# Fitting a nanobody to an SCP2 domain, mutation by mutation

The surface this nanobody covered was a largely hydrophobic stretch of helix, with charged side chains at one edge and a strand alongside. It belongs to an SCP2 domain-containing protein from Parvularculaceae. The structures and binding outcomes described here were all predicted, and no affinity was measured in an experiment.

Target sequence: MEELLAQAGDYFRRRFDGVIRIEIDNASSAIWVDGRTEPPVVSMQAPENVSSDFCLWRTSSNTLTRILSPETRRLEGAYIAGRLAISGDMAVMSRLEIGEE

Starting nanobody: QVQLQESGGGLVQPGGSLRLSCTASESLSLNYAIGWYRQISGKERELVARIILLFNNRDYSDSVKGRFTITRDNTKNTVYLQMNSLKRGDTAVYYCNAKRVSSPGSENIWGQGTQVTVSS

Predicted complex (target, then binder):
């Protein structure tokens, strides 16, 4: 979990005006990415004022490690293959600035 | 269940252009990817171009980059493939595909295919 938090902190660098909750298979805790600030805040604690207005990611720790690596195409590939499920406020995804060289 | 209807195939000379259309039977939500595959005779279907709606991103095979353009008209539930600078190697049956992405898997819906033949 601590390693994934560090990876997420390096991966989410730009404001995206939304919140992502990352649920990891067989984990007792989730990772929250609050993109309403610059830089985004990554934590295991839910941000304030986030009740029903978040994008939900569900995936395995293995898949998440690969997504959060510096390669940009892993996120889209994982989603298309079904290894990453995205639901809730899915419009957040169009505002993410990731995968830039 | 989403159904796909294709049109626009035909015979064209090398260097020519064609525009393929694919109309979905209903509006596609953000959890779809929609686009085109092709099957060259004797080979397996290969991706040509697709729009991943969730990311608002277009993905092209290397063999068509710079020559083909995929576009979408949401008011008509239609995607288009503009094919320019056609080569003999582009001869294939072109299939529209809609992929509903869901956990734990995904669903593929295929059109009937339209033949594109590049010949002089």
């Amino acid at each position: 979990m601590e390693e994934l938090l560090a990876q997420a902190g390096d991966y989410f660098r730009r404001r995206f005006d939304g919140v992502i909750r990352i649920e990891i298979d067989n984990a007792s805790s989730a990772i929250w990415v609050d993109g309403r600030t610059e830089p985004p805040v990554v934590s295991m604690q839910a941000p304030e004022n986030v009740s029903s207005d978040f994008c939900l990611w569900r995936t395995s720790s293995n898949t998440l490690t690969r997504i959060l690596s510096p390669e940009t195409r892993r996120l889209e590939g994982a989603y298309i293959a079904g290894r990453l499920a995205i639901s809730g406020d899915m419009a957040v995804m169009s505002r993410l600035e990731i995968g830039e060289e | 269940q989403v159904q796909l209807q294709e049109s626009g195939g035909g015979l064209v000379q090398p260097g020519g252009s064609l525009r393929l259309s694919c109309t979905a039977s209903e509006s596609l939500s953000l959890n779809y990817a929609i686009g085109w595959y092709r099957q060259i005779s004797g080979k397996e279907r290969e991706l040509v171009a697709r729009i991943i709606l969730l990311f608002n991103n277009r993905d092209y095979s290397d063999s068509v980059k710079g020559r083909f353009t995929i576009t979408r008209d949401n008011t008509k539930n239609t995607v288009y493939l503009q094919m320019n600078s056609l080569k003999r190697g582009d001869t294939a049956v072109y299939y529209c595909n809609a992929k509903r992405v869901s956990s734990p898997g995904s669903e593929n819906i295929w059109g009937q295919g339209t033949q594109v033949t590049v010949s002089s």

Residues are numbered sequentially along each chain, without an antibody numbering scheme. At the start, the binder's CDR2 loop made most of the contacts. Its Leu54 and Phe55 lay against the target's helices, while its Asp59 formed a salt bridge with target Arg73. A script chose the mutations, and each round was compared with the parent sequence, meaning the best design up to that point.

## Round 1: p.Ser103Leu

Ser103, in the binder's CDR3, had no stable contact with the target. The predicted outcome of replacing it with leucine was essentially no change in affinity, and the parent sequence stayed.

Leucine found no steady partner either. Binder Asn31 now touched target Met90 and binder Ser102 touched target Tyr79, to no evident benefit.

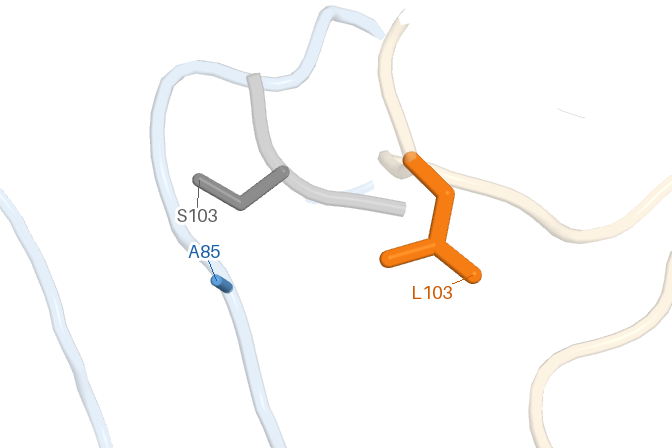
p.Ser103Leu near target Ala85, with the old side chain in gray, the new one in orange and the target in blue. Each close-up shows one of several predicted models, with close polar atoms joined by dashes; the text follows the consensus of the predictions, so the two can differ.

## Round 2: p.Ile52Arg and p.Phe55His

In CDR2, Ile52 rested on target Ile80, and Phe55 on target Leu75, Glu76, Tyr79 and Met93. Engineered into the parent sequence, these mutations roughly preserved predicted binding and were not kept.

The binder adopted a different pose, with Arg52 forming a salt bridge to target Glu76 and His55 lying against target Leu75, Glu76 and Ile98. The new charge pair may have offset the hydrophobic packing given up.

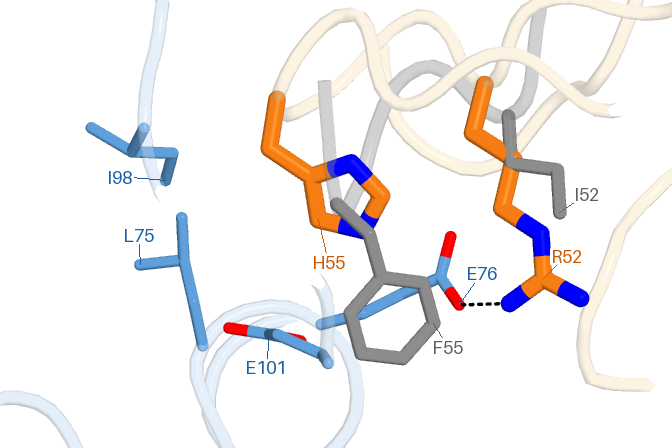
p.Ile52Arg and p.Phe55His with target Leu75, Glu76, Ile98 and Glu101, the old binder overlaid on the new pose.

## Round 3: p.Arg50Lys and p.Leu54Asn

Binder Arg50 only grazed target Ile80, whereas Leu54 sat among target Tyr79, Ile86, Met90 and Met93. With lysine and asparagine installed, the nanobody was predicted to be a far inferior binder, and both were dropped.

The model could no longer place it with confidence. Asparagine is the likelier culprit, since burying an amide in a greasy pocket costs its hydrogen bonds to water, but the mutations were not tested separately.

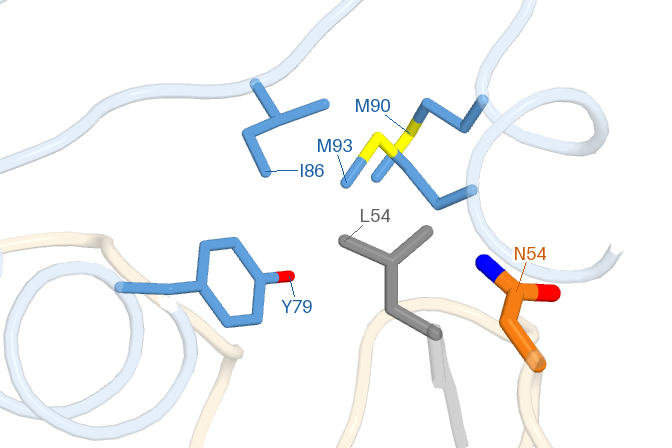
p.Leu54Asn among target Tyr79, Ile86, Met90 and Met93, the variant overlaid on the earlier pose.

## Round 4: p.Ala33Ile and p.Asn57Thr

Ala33, in CDR1, just reached target Ile80. Asn57, in CDR2, leaned on target Glu76 and hydrogen-bonded to it. The predicted binding outcome was a gain, and this variant became the parent sequence.

Ile33 packed against target Ile80, while Thr57 kept the interactions with Glu76. The larger hydrophobic side chain plausibly filled space that alanine left empty, though either mutation could have contributed. The gain came even though binder Asp59 now sat near the similarly charged Glu76.

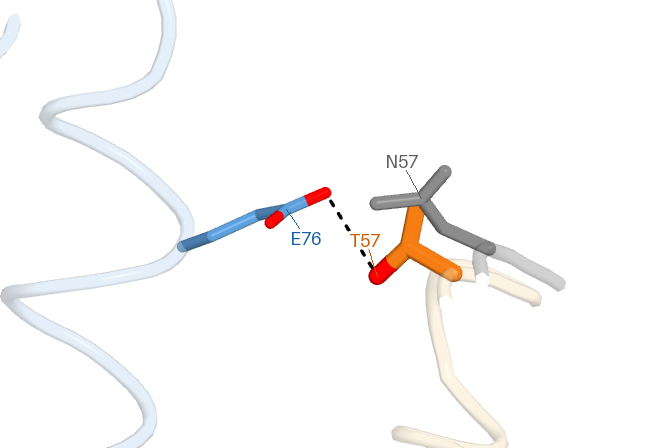
p.Asn57Thr beside target Glu76.

## Round 5: p.Arg100Leu, p.Ser102Gly and p.Ser103Leu

None of these CDR3 residues had a lasting contact with the target. Compared with the parent sequence, mutating them produced about equivalent predicted binding, so they were not carried forward.

Neither leucine engaged the target, Gly102 merely brushed target Ala85, and binder Asn31 picked up target Met90. Hydrophobic side chains presumably add little when they have nothing to lie against.

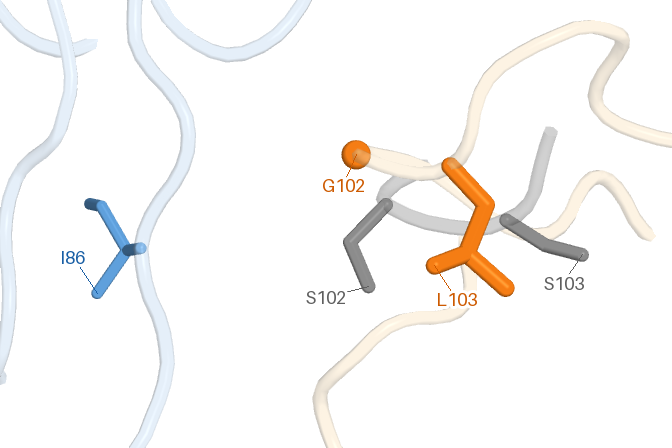
p.Ser102Gly and p.Ser103Leu near target Ile86.

## Round 6: p.Thr57Arg, p.Lys99Arg and p.Val101Thr

Binder Thr57 was hydrogen-bonded to target Glu76. In CDR3, Lys99 had no steady partner and Val101 lay on target Tyr79. The predicted outcome was a gain of affinity, and all three mutations entered the parent sequence.

The pose shifted. Arg57 formed a salt bridge with target Glu76 and packed against Ile80, whose backbone accepted a hydrogen bond from Arg99. Thr101 hydrogen-bonded to target Tyr79 and paired backbone to backbone with target Ile86.

Elsewhere, binder Asn31 bonded to the Ile86 backbone and touched Met90, Ile33 reached Tyr79, and Asp59 was no longer close to Glu76. Better polar matching around the hydrophobic patch probably helped, but no single mutation can take the credit.

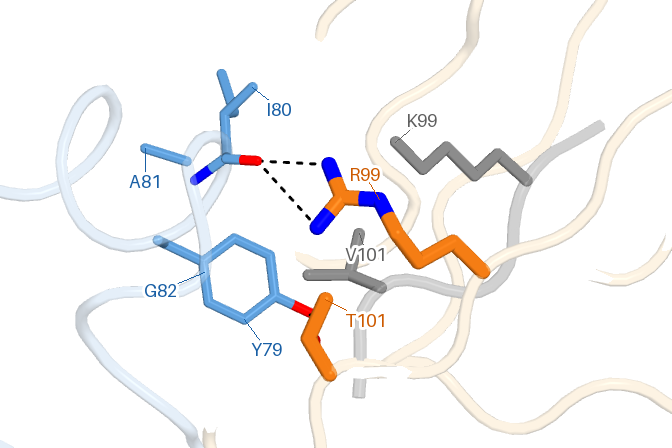
p.Val101Thr and p.Lys99Arg with target Tyr79, Ile80, Ala81 and Gly82.

## Round 7: p.Leu54Met, p.Asp59Leu and p.Ser103Ile

Binder Leu54 occupied its hydrophobic pocket, Asp59 skimmed target Ile80, and Ser103 skimmed target Arg58 and Ala85. Introduced together, the mutations loosened predicted binding and were discarded.

Met54 touched the same pocket residues, Leu59 remained marginal, and Ile103 had no stable contact. Binder Arg57 moved its packing from target Ile80 to Glu76, Ile33 left Tyr79, and Asn31 lost its bond to the Ile86 backbone. These indirect changes may explain the loss, though their source is unclear.

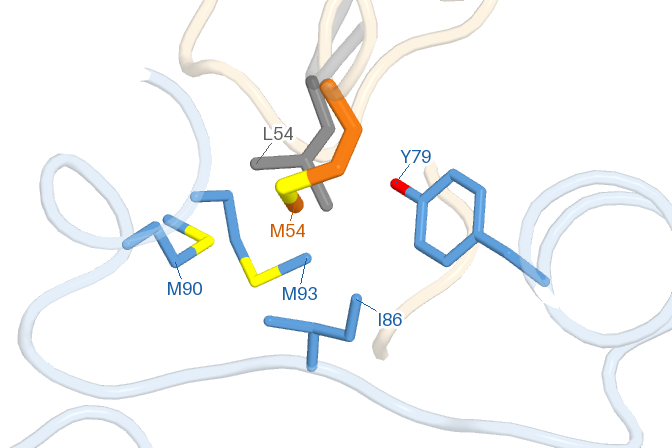
p.Leu54Met among target Tyr79, Ile86, Met90 and Met93.

## Round 8: p.Thr101Ile

Binder Thr101 packed against and hydrogen-bonded to target Tyr79, and shared a backbone hydrogen bond with target Ile86. With isoleucine there, the nanobody was a predicted inferior binder, and threonine stayed.

Ile101 lay on target Tyr79 and Ile80 but made neither hydrogen bond. Binder Asn31 also lost its bond to Ile86, and Arg57 its contact with Ile80. This single mutation suggests that a small polar side chain suited the position better than a bulkier hydrophobic one.

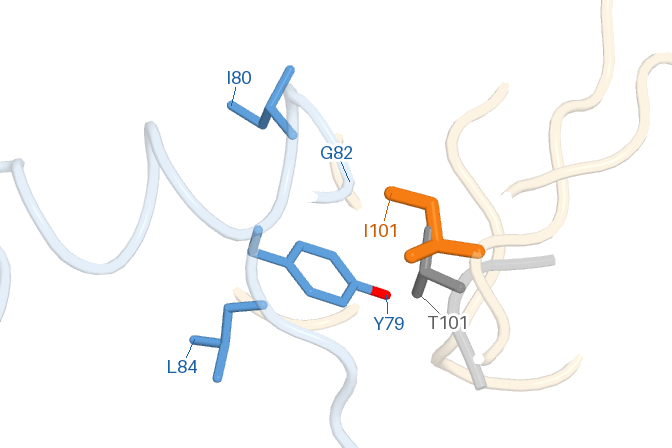
p.Thr101Ile with target Tyr79, Ile80, Gly82 and Leu84.

## Round 9: p.Arg99Trp and p.Ser102Tyr

Binder Arg99 hydrogen-bonded to the backbone of target Ile80, while Ser102 lightly touched target Ala85, Ile86 and Ser87. Against the parent sequence, the predicted binding outcome was a loss, and neither mutation was kept.

Trp99 only grazed Ile80, and Tyr102 only grazed Ala85. Binder Ile33 came away from Tyr79 and Ile80, and Thr101 lost its hydrogen bond to Tyr79. The large rings may have propped the interface open without packing well themselves.

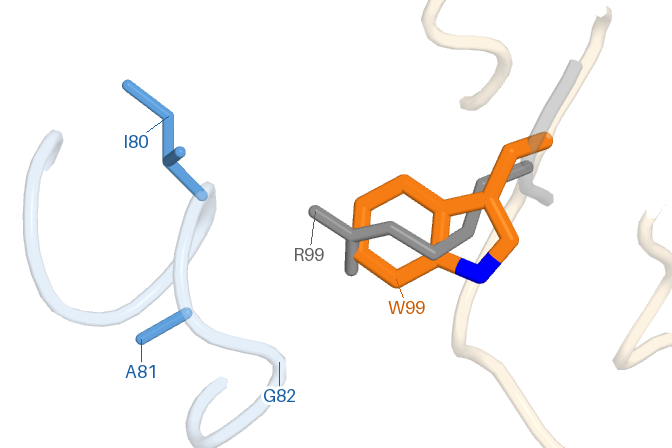
p.Arg99Trp near target Ile80, Ala81 and Gly82.

## Round 10: p.Arg57Tyr and p.Thr101Gln

Binder Arg57 held the salt bridge to target Glu76 and touched Ile80, and Thr101 bonded to target Tyr79 and Ile86. The mutations produced much looser predicted binding, leaving the parent sequence unchanged.

Tyr57 still lay on Ile80, but its neutral ring could not form a salt bridge. Gln101 bonded to the backbone of Tyr79 and Ile80 and no longer paired with Ile86. The new hydrogen bonds apparently did not replace what was lost.

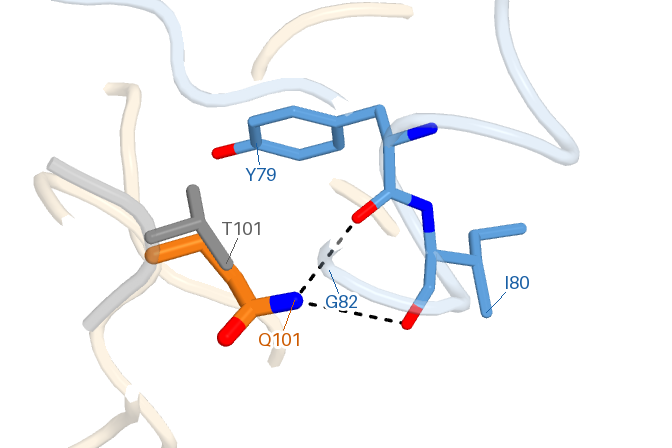
p.Thr101Gln with target Tyr79, Ile80 and Gly82.

## Round 11: p.Asn31His

Asn31, in CDR1, hydrogen-bonded to the backbone of target Ile86 and rested on target Met90. The predicted outcome for histidine was a loss of affinity, so asparagine remained.

His31 kept the Met90 contact but not the hydrogen bond. With nothing else mutated, the result points to the value of that bond, which the compact amide seemed better shaped to make.

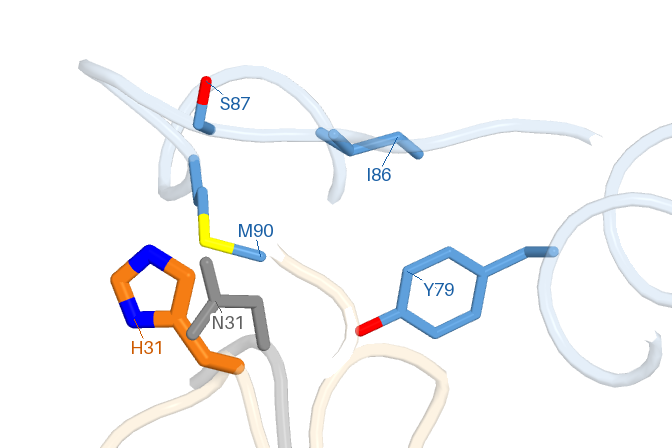
p.Asn31His with target Tyr79, Ile86, Ser87 and Met90.

## Round 12: p.Ser103Leu

Binder Ser103 now made glancing contact with target Arg58 and Ala85. Engineered into this parent sequence, leucine tightened predicted binding and was carried forward.

Leu103 packed against target Arg58, Leu84 and Ala85, and its backbone hydrogen-bonded to Arg58. Binder Thr101 traded its Tyr79 interactions for contact with target Gly82. The same mutation had done little in rounds 1 and 5, so the pose shift in round 6 had probably brought this surface within reach.

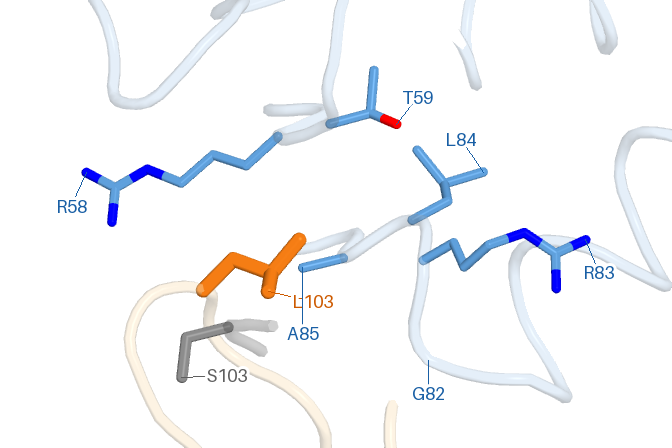
p.Ser103Leu with target Arg58, Thr59, Gly82, Arg83, Leu84 and Ala85.

## Round 13: p.Arg99Thr and p.Ser102Gly

Binder Arg99 still bonded to the backbone of target Ile80, and Ser102 brushed target Arg58 and Ala85. With threonine and glycine installed, the nanobody was predicted to be a far inferior binder, and the pair was dropped.

Thr99 had no steady contact, and Gly102 stayed marginal. Binder Thr101 left Gly82 and regained its bond to Tyr79, while Asn31 lost its bond to Ile86 and Ile33 lost Tyr79. Threonine was probably too short to stand in for arginine, and glycine may also have slackened the loop.

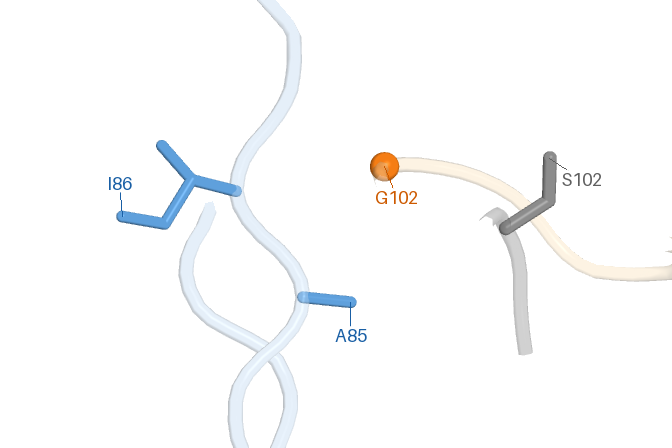
p.Ser102Gly near target Ala85 and Ile86, the old binder overlaid on the new pose.

## Round 14: p.Asn31Arg, p.Phe55Val and p.Leu103Glu

Binder Asn31 touched target Tyr79, Ile86 and Met90. Phe55 covered target Leu75, Glu76, Tyr79 and Met93, and Leu103 lay on target Arg58, Leu84 and Ala85. The predicted binding outcome was a large loss, and the parent sequence stood.

No reliable pose emerged, so contacts cannot apportion the damage. Shrinking the aromatic side chain and putting charges at the other sites could each have hurt.

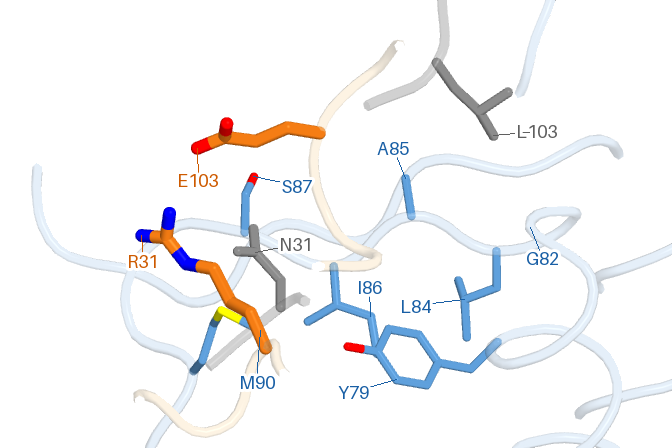
p.Asn31Arg and p.Leu103Glu with target Tyr79, Gly82, Leu84, Ala85, Ile86, Ser87 and Met90.

## Round 15: p.Arg50Ser and p.Thr101Glu

Binder Arg50 lay at the fringe of target Ile80, and Thr101 sat against target Gly82. These mutations produced far looser predicted binding and were discarded.

Again the binder could not be placed confidently. Glutamate may have been repelled by nearby backbone carbonyls. However, both rounds that altered Arg50 ended this way, so it may matter more than its slight contact suggests.

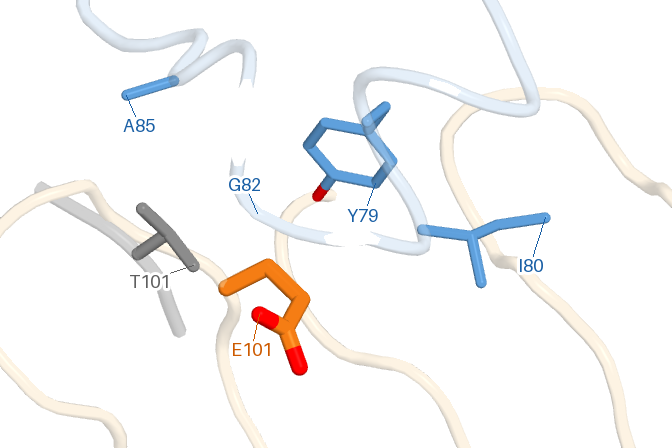
p.Thr101Glu with target Tyr79, Ile80, Gly82 and Ala85.

## Round 16: p.Asn31His, p.Leu54Ile and p.Thr101Pro

Binder Asn31 bonded to target Tyr79 and Ile86 and touched Met90, Leu54 filled its pocket, and Thr101 rested on target Gly82. The predicted outcome was a large loss of affinity, and none of the mutations was kept.

His31 again lacked the Ile86 bond, Ile54 retained the pocket contacts, and Pro101 lay on target Tyr79 and Ile80. Binder Ser102 gained contacts with target Leu84 and Ala85, and Arg50 with Ile80, but Leu103 let go of Arg58 and Arg57 left Ile80. Proline may have reshaped CDR3, adding to the cost already seen for histidine.

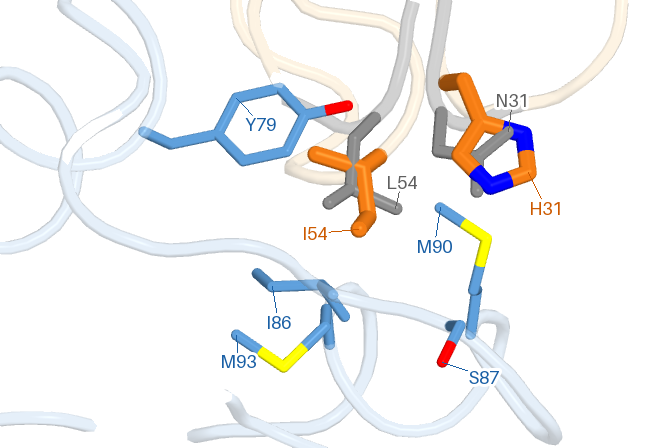
p.Leu54Ile and p.Asn31His with target Tyr79, Ile86, Ser87, Met90 and Met93.

## The final design

The best design came from round 12 and carried p.Ala33Ile, p.Thr57Arg (originally asparagine), p.Lys99Arg, p.Val101Thr and p.Ser103Leu. It was predicted to bind far better than the starting nanobody, with a confidently modelled interface.

Final nanobody: QVQLQESGGGLVQPGGSLRLSCTASESLSLNYIIGWYRQISGKERELVARIILLFNRRDYSDSVKGRFTITRDNTKNTVYLQMNSLKRGDTAVYYCNARRTSLPGSENIWGQGTQVTVSS

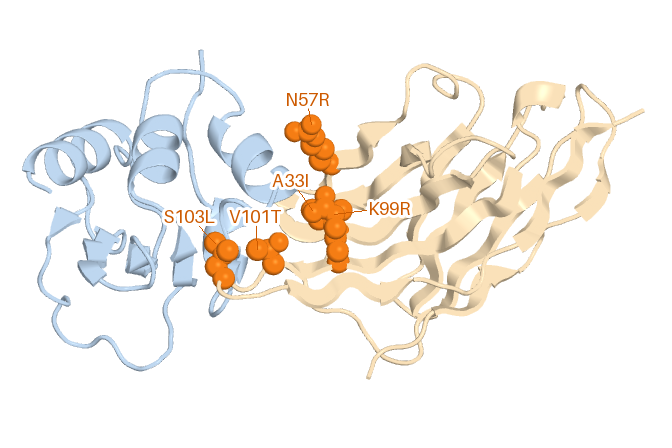
The final complex, with the target in pale blue, the binder in pale orange and side chains that differ from the start as orange spheres.

## What this target wants from a binder

The predictions favor hydrophobic cover over the target's helices. Binder Leu54 sat among target Tyr79, Ile86, Met90 and Met93, flanked by Phe55 and Leu30, while Ile33 and Ile52 covered target Tyr79 and Ile80. Leucine at binder position 103 extended that cover to target Arg58, Leu84 and Ala85, but only once the pose allowed it.

Around this core, they favor well-placed polar groups: Asn31 for the backbone of target Ile86, Arg99 for the backbone of target Ile80, and Arg57 for target Glu76, despite the nearby positive charge of target Arg73. Position 101 did best with a small threonine.

They disfavor histidine at binder position 31 and isoleucine at 101, each tested alone. On the less certain evidence of combined mutations, they also argue against a polar residue at 54, large rings at 99 and 102, glutamate at 101 or 103, glutamine or proline at 101, and replacing the arginines at 50, 57 or 99.